The target is Gb, from Venturia.

Target sequence: MSIQEKYDDAYKNAKNLKGGDQQDQLDFYGWAKVASGADFAEAKRPGGFDFQGKYKYGAWEKVVMAGLSKERAQEEYVKRFEELKNKHGLKA

Starting antibody Fv, numbered sequentially along each chain: VH: QVQLQQPGTELVKPGASVKLSCKASGYTFTDYYMHWVKQRPGQGLEWIGHIDPENGETNYNEKFKRMATLTVDKSSSTAYMQLSSLTSEDSAVYYCARQKPDLKELDEYWGQGTSVTVSS VL: EIQMTQTTSSLSASLGDRVTISCRASQDLEFFLNWYQQKPDGTVKLLIYYTTKLKSGVPSRFSGSGSGTDYSLTISNLEQEDIATYFCQQFYTSPYTFGGGTKLEIK

Co-folded model of the target and the binder:
Amino acid sequence: MSIQEKYDDAYKNAKNLKGGDQQDQLDFYGWAKVASGADFAEAKRPGGFDFQGKYKYGAWEKVVMAGLSKERAQEEYVKRFEELKNKHGLKA
Amino acid sequence: QVQLQQPGTELVKPGASVKLSCKASGYTFTDYYMHWVKQRPGQGLEWIGHIDPENGETNYNEKFKRMATLTVDKSSSTAYMQLSSLTSEDSAVYYCARQKPDLKELDEYWGQGTSVTVSS
Amino acid sequence: EIQMTQTTSSLSASLGDRVTISCRASQDLEFFLNWYQQKPDGTVKLLIYYTTKLKSGVPSRFSGSGSGTDYSLTISNLEQEDIATYFCQQFYTSPYTFGGGTKLEIK
């Protein structure tokens, strides 16, 4: 399977993971933004009192500043998905 | 030391307006959002809205949009909420709370509240 | 608008007990949930933000957990000063709604 095919499967099934914490969810968000080819230069800065937006913007920025390519972001997403799937399982 | 001073009580007639004050001290007033919260006796808390004291931008709960107006006076470090066309449903304690949305730690502080009584 | 439900409105416990207070949301909050303490004199303080993060100065006997639509506040080793009403509040989207509160009393 190509990395794109593995990523598409992981992305589709991530909502079915039985476990994971706030950091896992933010990491998935940041990797998915880069993996989808979204342009951080066009990202809207969150409003002053927008906690959800601030956390998500920061998660995306972290991946961009680490210099991850689209393919590398897909790899990191798949790796974490498989780790959490092995640890916690998937819902039916 | 941080203080948010609110008057203890306000008595208001039905149909009238009241302007509630929240005087801040002990911190940089414009660095924190000011939120307003309603609590009726025996009921939970309701978020009314907030204002950014730096630029006056507001965000309201739609439920309160027609009767509540949030303003600030930067020179006196005071936030205001005007409540208009009051009914007995508006009898409640009204809190101001400052809050700074920060990824590291949520920094916040509540005033002691003003008890508003609307009596016919 | 997101509905926040605390089905237990009042709860009695003994000193030293472990107490768990539940909060349910009408939709996934993605962990954007806070817990507040309101003392009998009306004083309100933040205890927990972002589901699990303890506010500076709050005793470590307070902890938060949950995900999705179901969240909990746990108080271990209950103390007299913990007599209060506890509220959850979602910070996922405006309007930032509160639960109805759970009043904690010592037997």

Every structure and binding outcome here is a computational prediction, not a laboratory measurement.

## Round 1

The changes are H to M at heavy-chain position 35, E to K at light-chain position 30 and F to Y at light-chain position 31. On the target, the histidine touches F49, the glutamate Q25 and K56, and the phenylalanine D21, Q22 and Q25. Does this variant at least equal the reference, our best design so far?

Yes, predicted binding is about level, and the starting design remains the reference. Heavy-chain M35 loses contact and the salt bridge to target K56 disappears, while light-chain Y31 keeps all three neighbours. New contacts elsewhere may compensate.

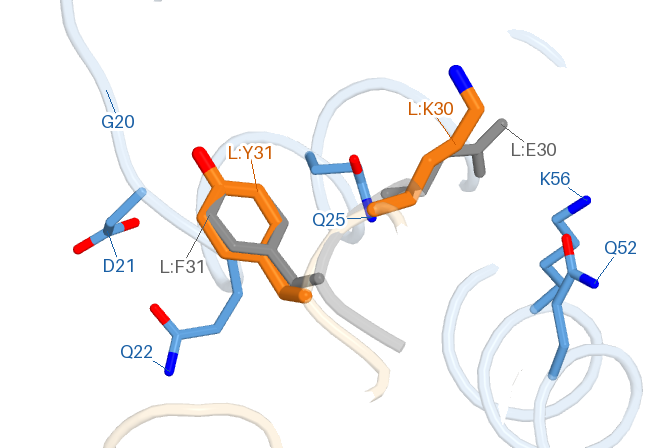
Light-chain F to Y at 31 and E to K at 30 (old side chains gray, new orange), near target D21, Q22, Q25 and K56 (blue). Throughout, dashed lines are the polar contacts of just the one model drawn; only those that persist from model to model count as bonds in the text.

## Round 2

Light-chain Y96 rests against target F49 and hydrogen-bonds to its backbone. How does Y to N at position 96 affect binding?

It becomes far less favourable in the prediction. Asparagine makes no lasting contact, probably because it is too short to replace the ring.

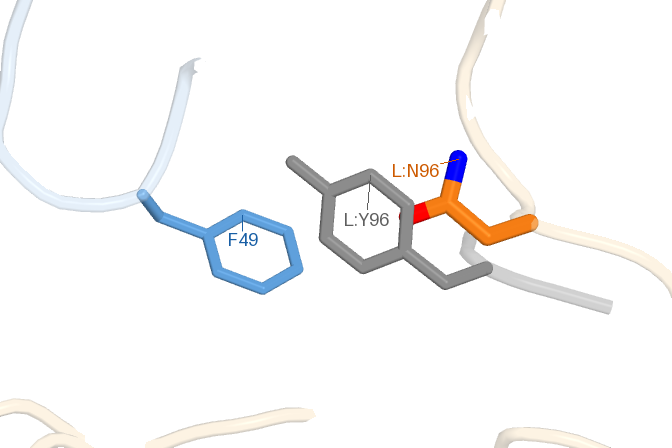
Light-chain Y to N at 96, with target F49.

## Round 3

The light chain takes Y to F at position 50, Y to Q at 92 and Y to R at 96. The first tyrosine touches target Q22, L26 and Y55, the second Q52 and the third F49. Would binding stay the same?

No, it is predicted to fall sharply, and no reliable bound arrangement emerges. Losing the ring at 96 may contribute, but the changes cannot be separated.

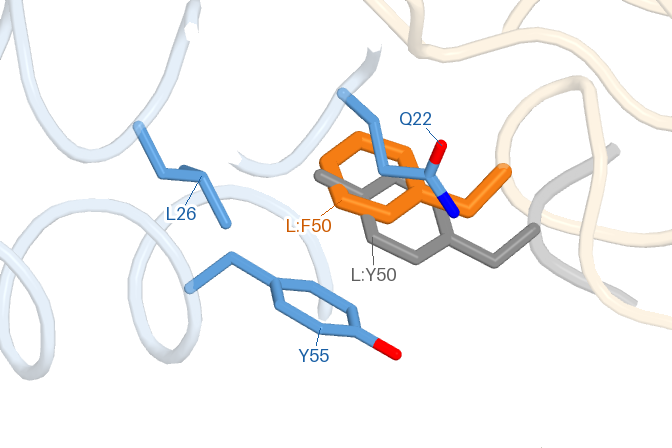
Light-chain Y to F at 50, with target Q22, L26 and Y55.

## Round 4

Light-chain E30 hydrogen-bonds to target Q25 and forms a salt bridge with target K56. Is it true that E to Q at position 30 impairs recognition?

True, predicted recognition suffers. Glutamine still touches both, but offers K56 only a neutral hydrogen bond. The charge pair probably helps, although round 1 tolerates lysine here alongside other changes.

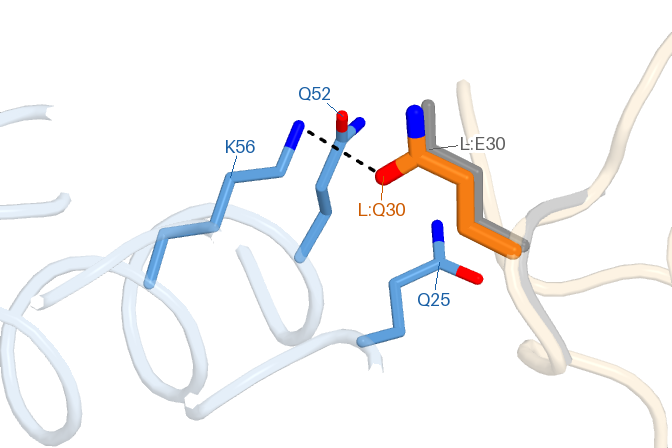
Light-chain E to Q at 30, with target Q25, Q52 and K56.

## Round 5

This round combines Q to M at heavy-chain position 99 with light-chain K to Q at 55 and Y to F at 96. The original glutamine and tyrosine touch target F49; the lysine has no regular partner. Can the variant match the reference?

Yes, modelled binding is similar, and the reference stays. Heavy-chain M99 and light-chain F96 now meet target F51, while light-chain Q55 remains unengaged. This suggests that the ring at 96 matters more than its hydroxyl.

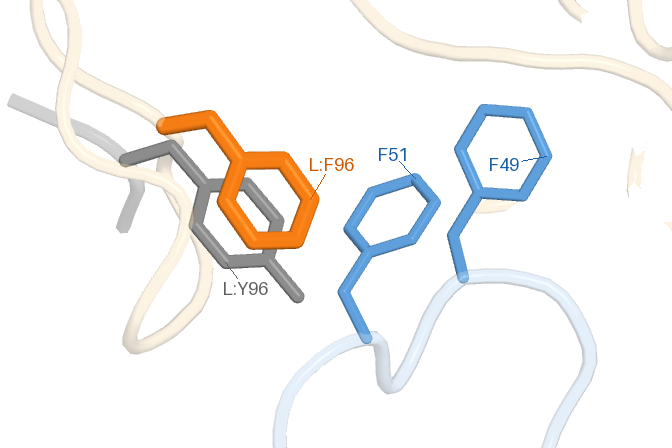
Light-chain Y to F at 96, with target F49 and F51.

## Round 6

Heavy-chain L106 lies against target F51. What does L to Y at position 106 do to affinity?

Computed affinity goes down. Tyrosine still reaches F51, but heavy-chain P101 loses target F49 and K54, so the larger side chain may displace its own loop.

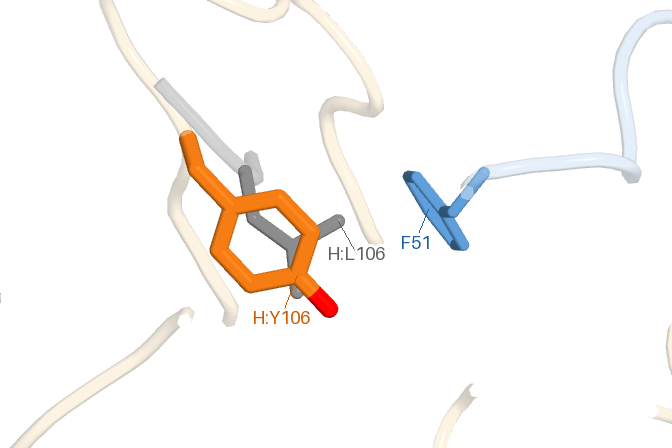
Heavy-chain L to Y at 106, with target F51.

## Round 7

Here H to F at heavy-chain position 50 joins light-chain E to Q at 30 and Y to F at 49. On the target, the histidine touches F49, the glutamate meets Q25 and K56, and the framework tyrosine grazes Y55. Would binding be unchanged?

No, it is expected to decrease. The new residues keep those neighbours, but the salt bridge goes, as do two hydrogen bonds to the backbone of target F49. The glutamine, unfavourable alone, could explain the decline.

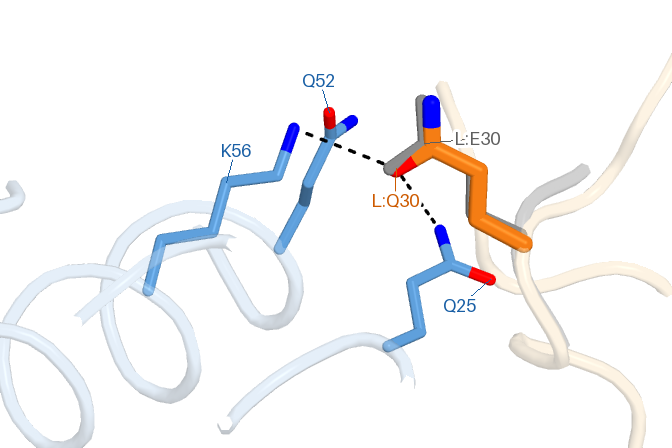
Light-chain E to Q at 30, with target Q25, Q52 and K56.

## Round 8

Heavy-chain Y33 covers target G48 and F49, hydrogen-bonding to the latter's backbone. Does Y to M at position 33 harm recognition?

Yes, according to the prediction. Methionine touches only F49, and heavy-chain H35, H50 and Q99 lose hold of that residue. The tyrosine seems to position the target loop for its neighbours.

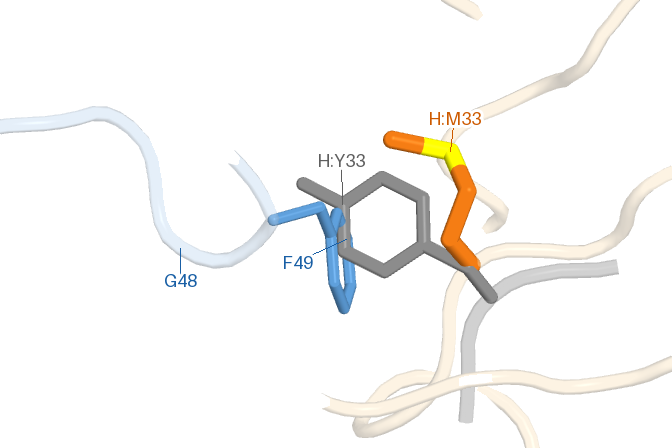
Heavy-chain Y to M at 33, with target G48 and F49.

## Round 9

Light-chain F91 sits against target F51. Does F to L at position 91 keep up with the reference?

Yes, it surpasses it in predicted binding and becomes the new reference. Leucine touches both target F49 and F51, perhaps because a smaller hydrophobic group fits the two rings better.

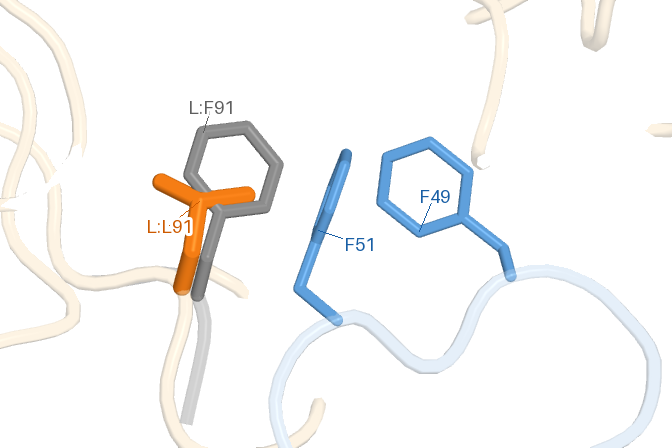
Light-chain F to L at 91, with target F49 and F51.

## Round 10

Heavy-chain Q99 now contacts target F49 and F51. How does binding respond to Q to L at position 99?

Predicted binding drops steeply, leaving no trustworthy complex to inspect. Since unbranched methionine is tolerated in round 5, leucine's branched shape may be the problem.

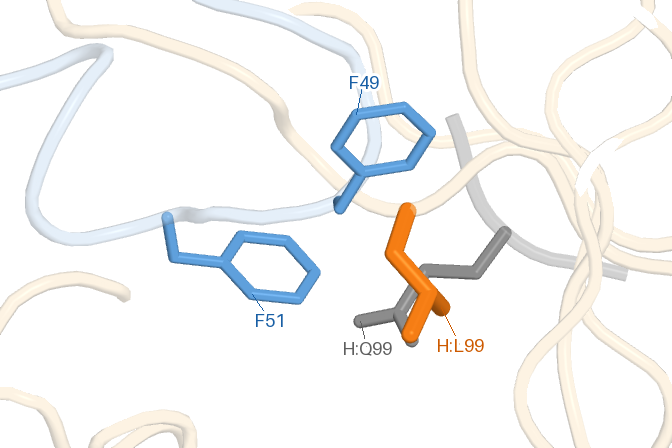
Heavy-chain Q to L at 99, with target F49 and F51.

## Round 11

Heavy-chain P101 touches target F49 and K54. If P to M at position 101 were the only difference, would binding hold steady?

Yes, it is computed to be about the same, so the reference stands. Methionine meets target F51, K54 and Y55, with a backbone hydrogen bond to K54. Two lost hydrogen bonds to target F49 may offset those gains.

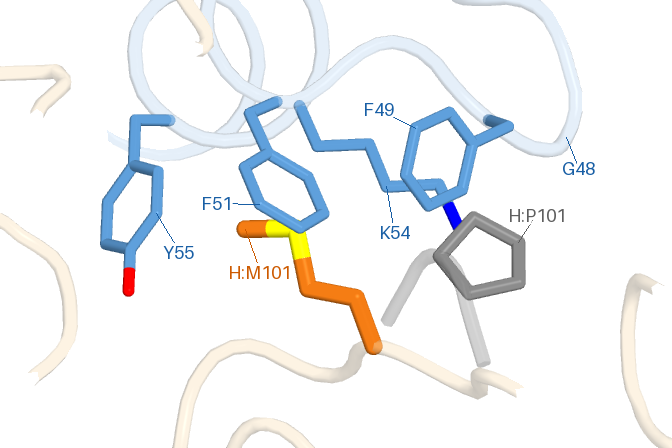
Heavy-chain P to M at 101, with target F49, F51, K54 and Y55.

## Round 12

Heavy-chain Y33 still lies over target G48 and F49. Would Y to D at position 33 impair recognition?

It would, severely, in the model. Aspartate touches only F49, which loses three other binder contacts while gaining one. A short, charged group is probably a poor partner for that nonpolar ring.

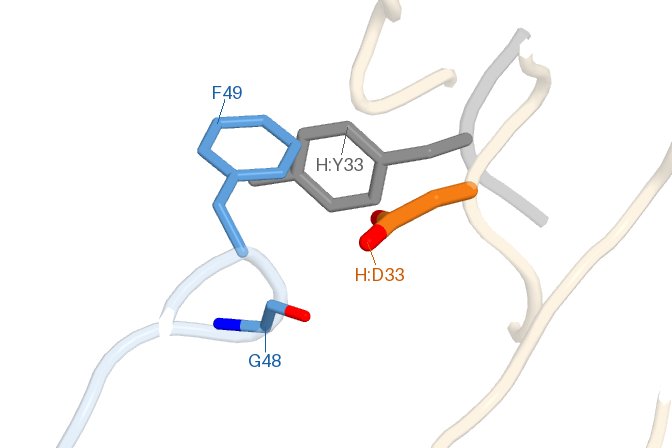
Heavy-chain Y to D at 33, with target G48 and F49.

## Round 13

The heavy chain takes H to W at position 50 and K to E at 104, and the light chain L to F at 33. Of the old residues, only the histidine consistently touches the target, at F49. Is this variant as good as the reference?

Yes, it is predicted to bind better, and all three changes carry forward. Heavy-chain W50 spans target G48 and F49, and heavy-chain Y33 moves its hydrogen bond to the G48 backbone. The other two new residues make no stable contact. The broader ring is a plausible cause, but is never tested alone.

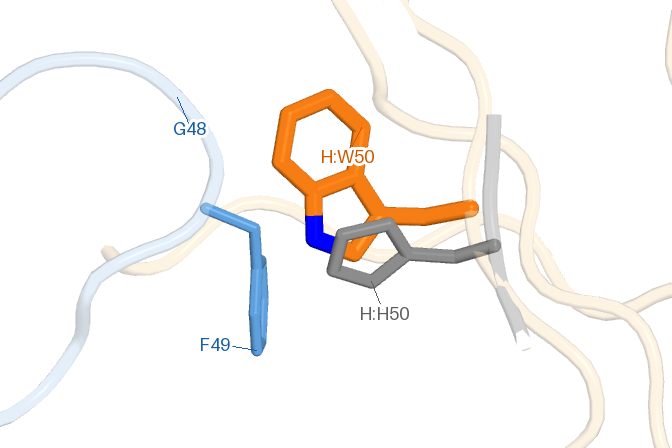
Heavy-chain H to W at 50, with target G48 and F49.

## Round 14

Heavy-chain H35 also borders target F49. How does H to F at position 35 affect the favourability of binding?

It goes up in the prediction, giving a new reference. Phenylalanine keeps that contact, heavy-chain framework W47 joins it, and heavy-chain L103 and light-chain Y96 reach target F51, though a few light-chain contacts lapse. A less polar pocket likely suits the target's ring.

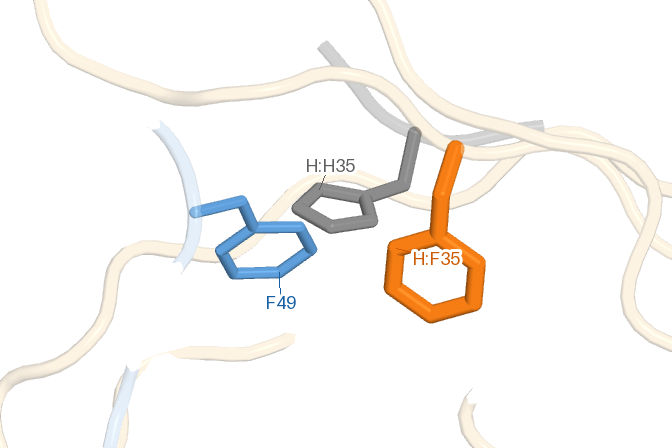
Heavy-chain H to F at 35, with target F49.

## Round 15

Heavy-chain F to Y at position 35 and P to R at 101 accompany light-chain F to T at 31. On the target, the first old residue touches F49, the second F49, F51 and K54, and the third D21, Q22 and Q25. Would binding remain the same?

No, a large decrease is predicted. Heavy-chain Y35 keeps its partner, but heavy-chain R101 retains only a backbone hydrogen bond to target K54, and light-chain T31 touches only target Q22. Lost packing is a likely cause, though no single change can be blamed.

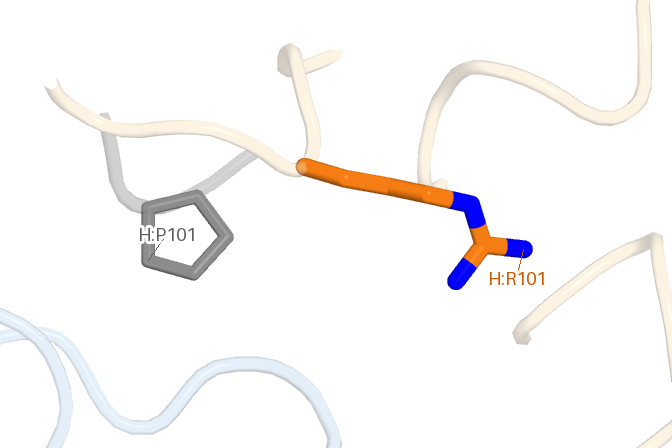
Heavy-chain P to R at 101, with the old binder laid onto the new pose and no target residue near enough to draw.

## Round 16

Light-chain L91 contacts target F51. Does L to T at position 91 weaken recognition?

Yes, modelled recognition declines. Threonine still touches F51, but heavy-chain L103 no longer does, and heavy-chain P101 loses its hydrogen bond to target K54. Threonine may be too small and polar here.

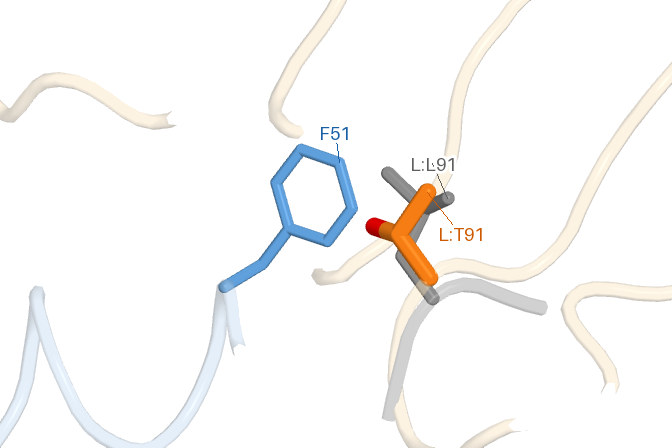
Light-chain L to T at 91, with target F51.

## Round 17

Light-chain F31 stretches across target D21, Q22 and Q25. Does F to N at position 31 measure up to the reference?

No, predicted binding falls far short. Asparagine touches Q22 and hydrogen-bonds to Q25, but loses D21. Polar as this patch is, it appears to prefer a broad ring.

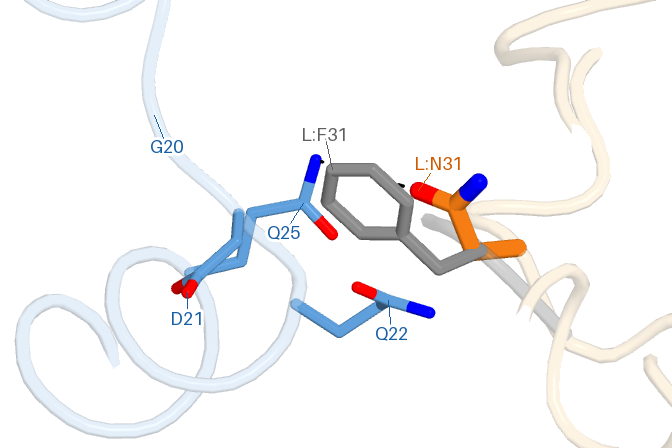
Light-chain F to N at 31, with target D21, Q22 and Q25.

## Round 18

Heavy-chain D102 forms a salt bridge with target K54. What happens to affinity with D to Y at position 102?

Computed affinity drops greatly. Tyrosine only brushes target Y55, and heavy-chain P101 loses its hydrogen bond to K54. The charge pair probably anchors this part of the loop.

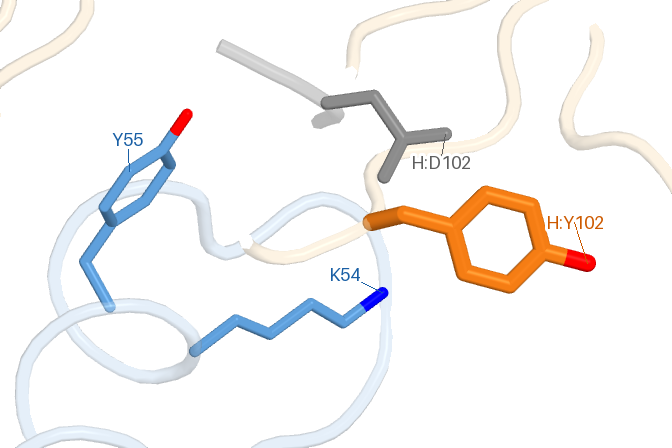
Heavy-chain D to Y at 102, with target K54 and Y55.

## What the predictions favour

The best design is the reference from round 14, predicted to bind far better than the start through a confidently modelled interface. Its new residues are heavy-chain F35, W50 and E104, which now contacts target Y55, and light-chain F33 and L91.

Final sequence: VH: QVQLQQPGTELVKPGASVKLSCKASGYTFTDYYMFWVKQRPGQGLEWIGWIDPENGETNYNEKFKRMATLTVDKSSSTAYMQLSSLTSEDSAVYYCARQKPDLEELDEYWGQGTSVTVSS VL: EIQMTQTTSSLSASLGDRVTISCRASQDLEFFFNWYQQKPDGTVKLLIYYTTKLKSGVPSRFSGSGSGTDYSLTISNLEQEDIATYFCQQLYTSPYTFGGGTKLEIK

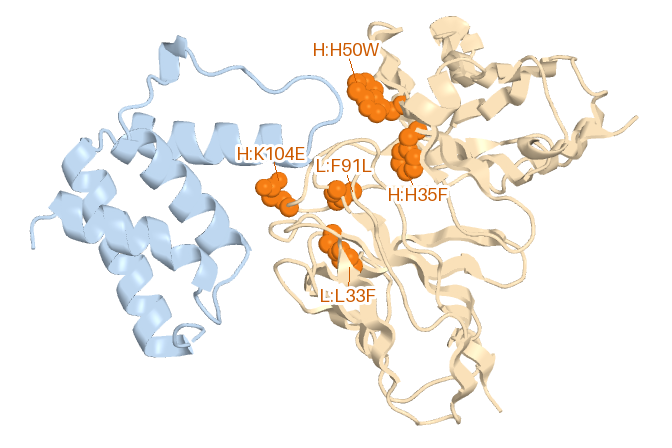
The final complex, with the target pale blue, the binder pale orange and changed side chains as orange spheres.

The predictions favour enclosing target F49 and F51 with aromatic side chains at heavy-chain 33, 35 and 50 and light-chain 96. Fit matters too: leucine does better than the alternatives tried at light-chain 91 and heavy-chain 106.

Around this core, they favour a ring at light-chain 31 across target D21, Q22 and Q25, and acidic residues at heavy-chain 102 and, less decisively, light-chain 30, facing target K54 and K56 respectively. They argue against leucine at heavy-chain 99, giving up those salt bridges, and trading interface rings for short polar side chains.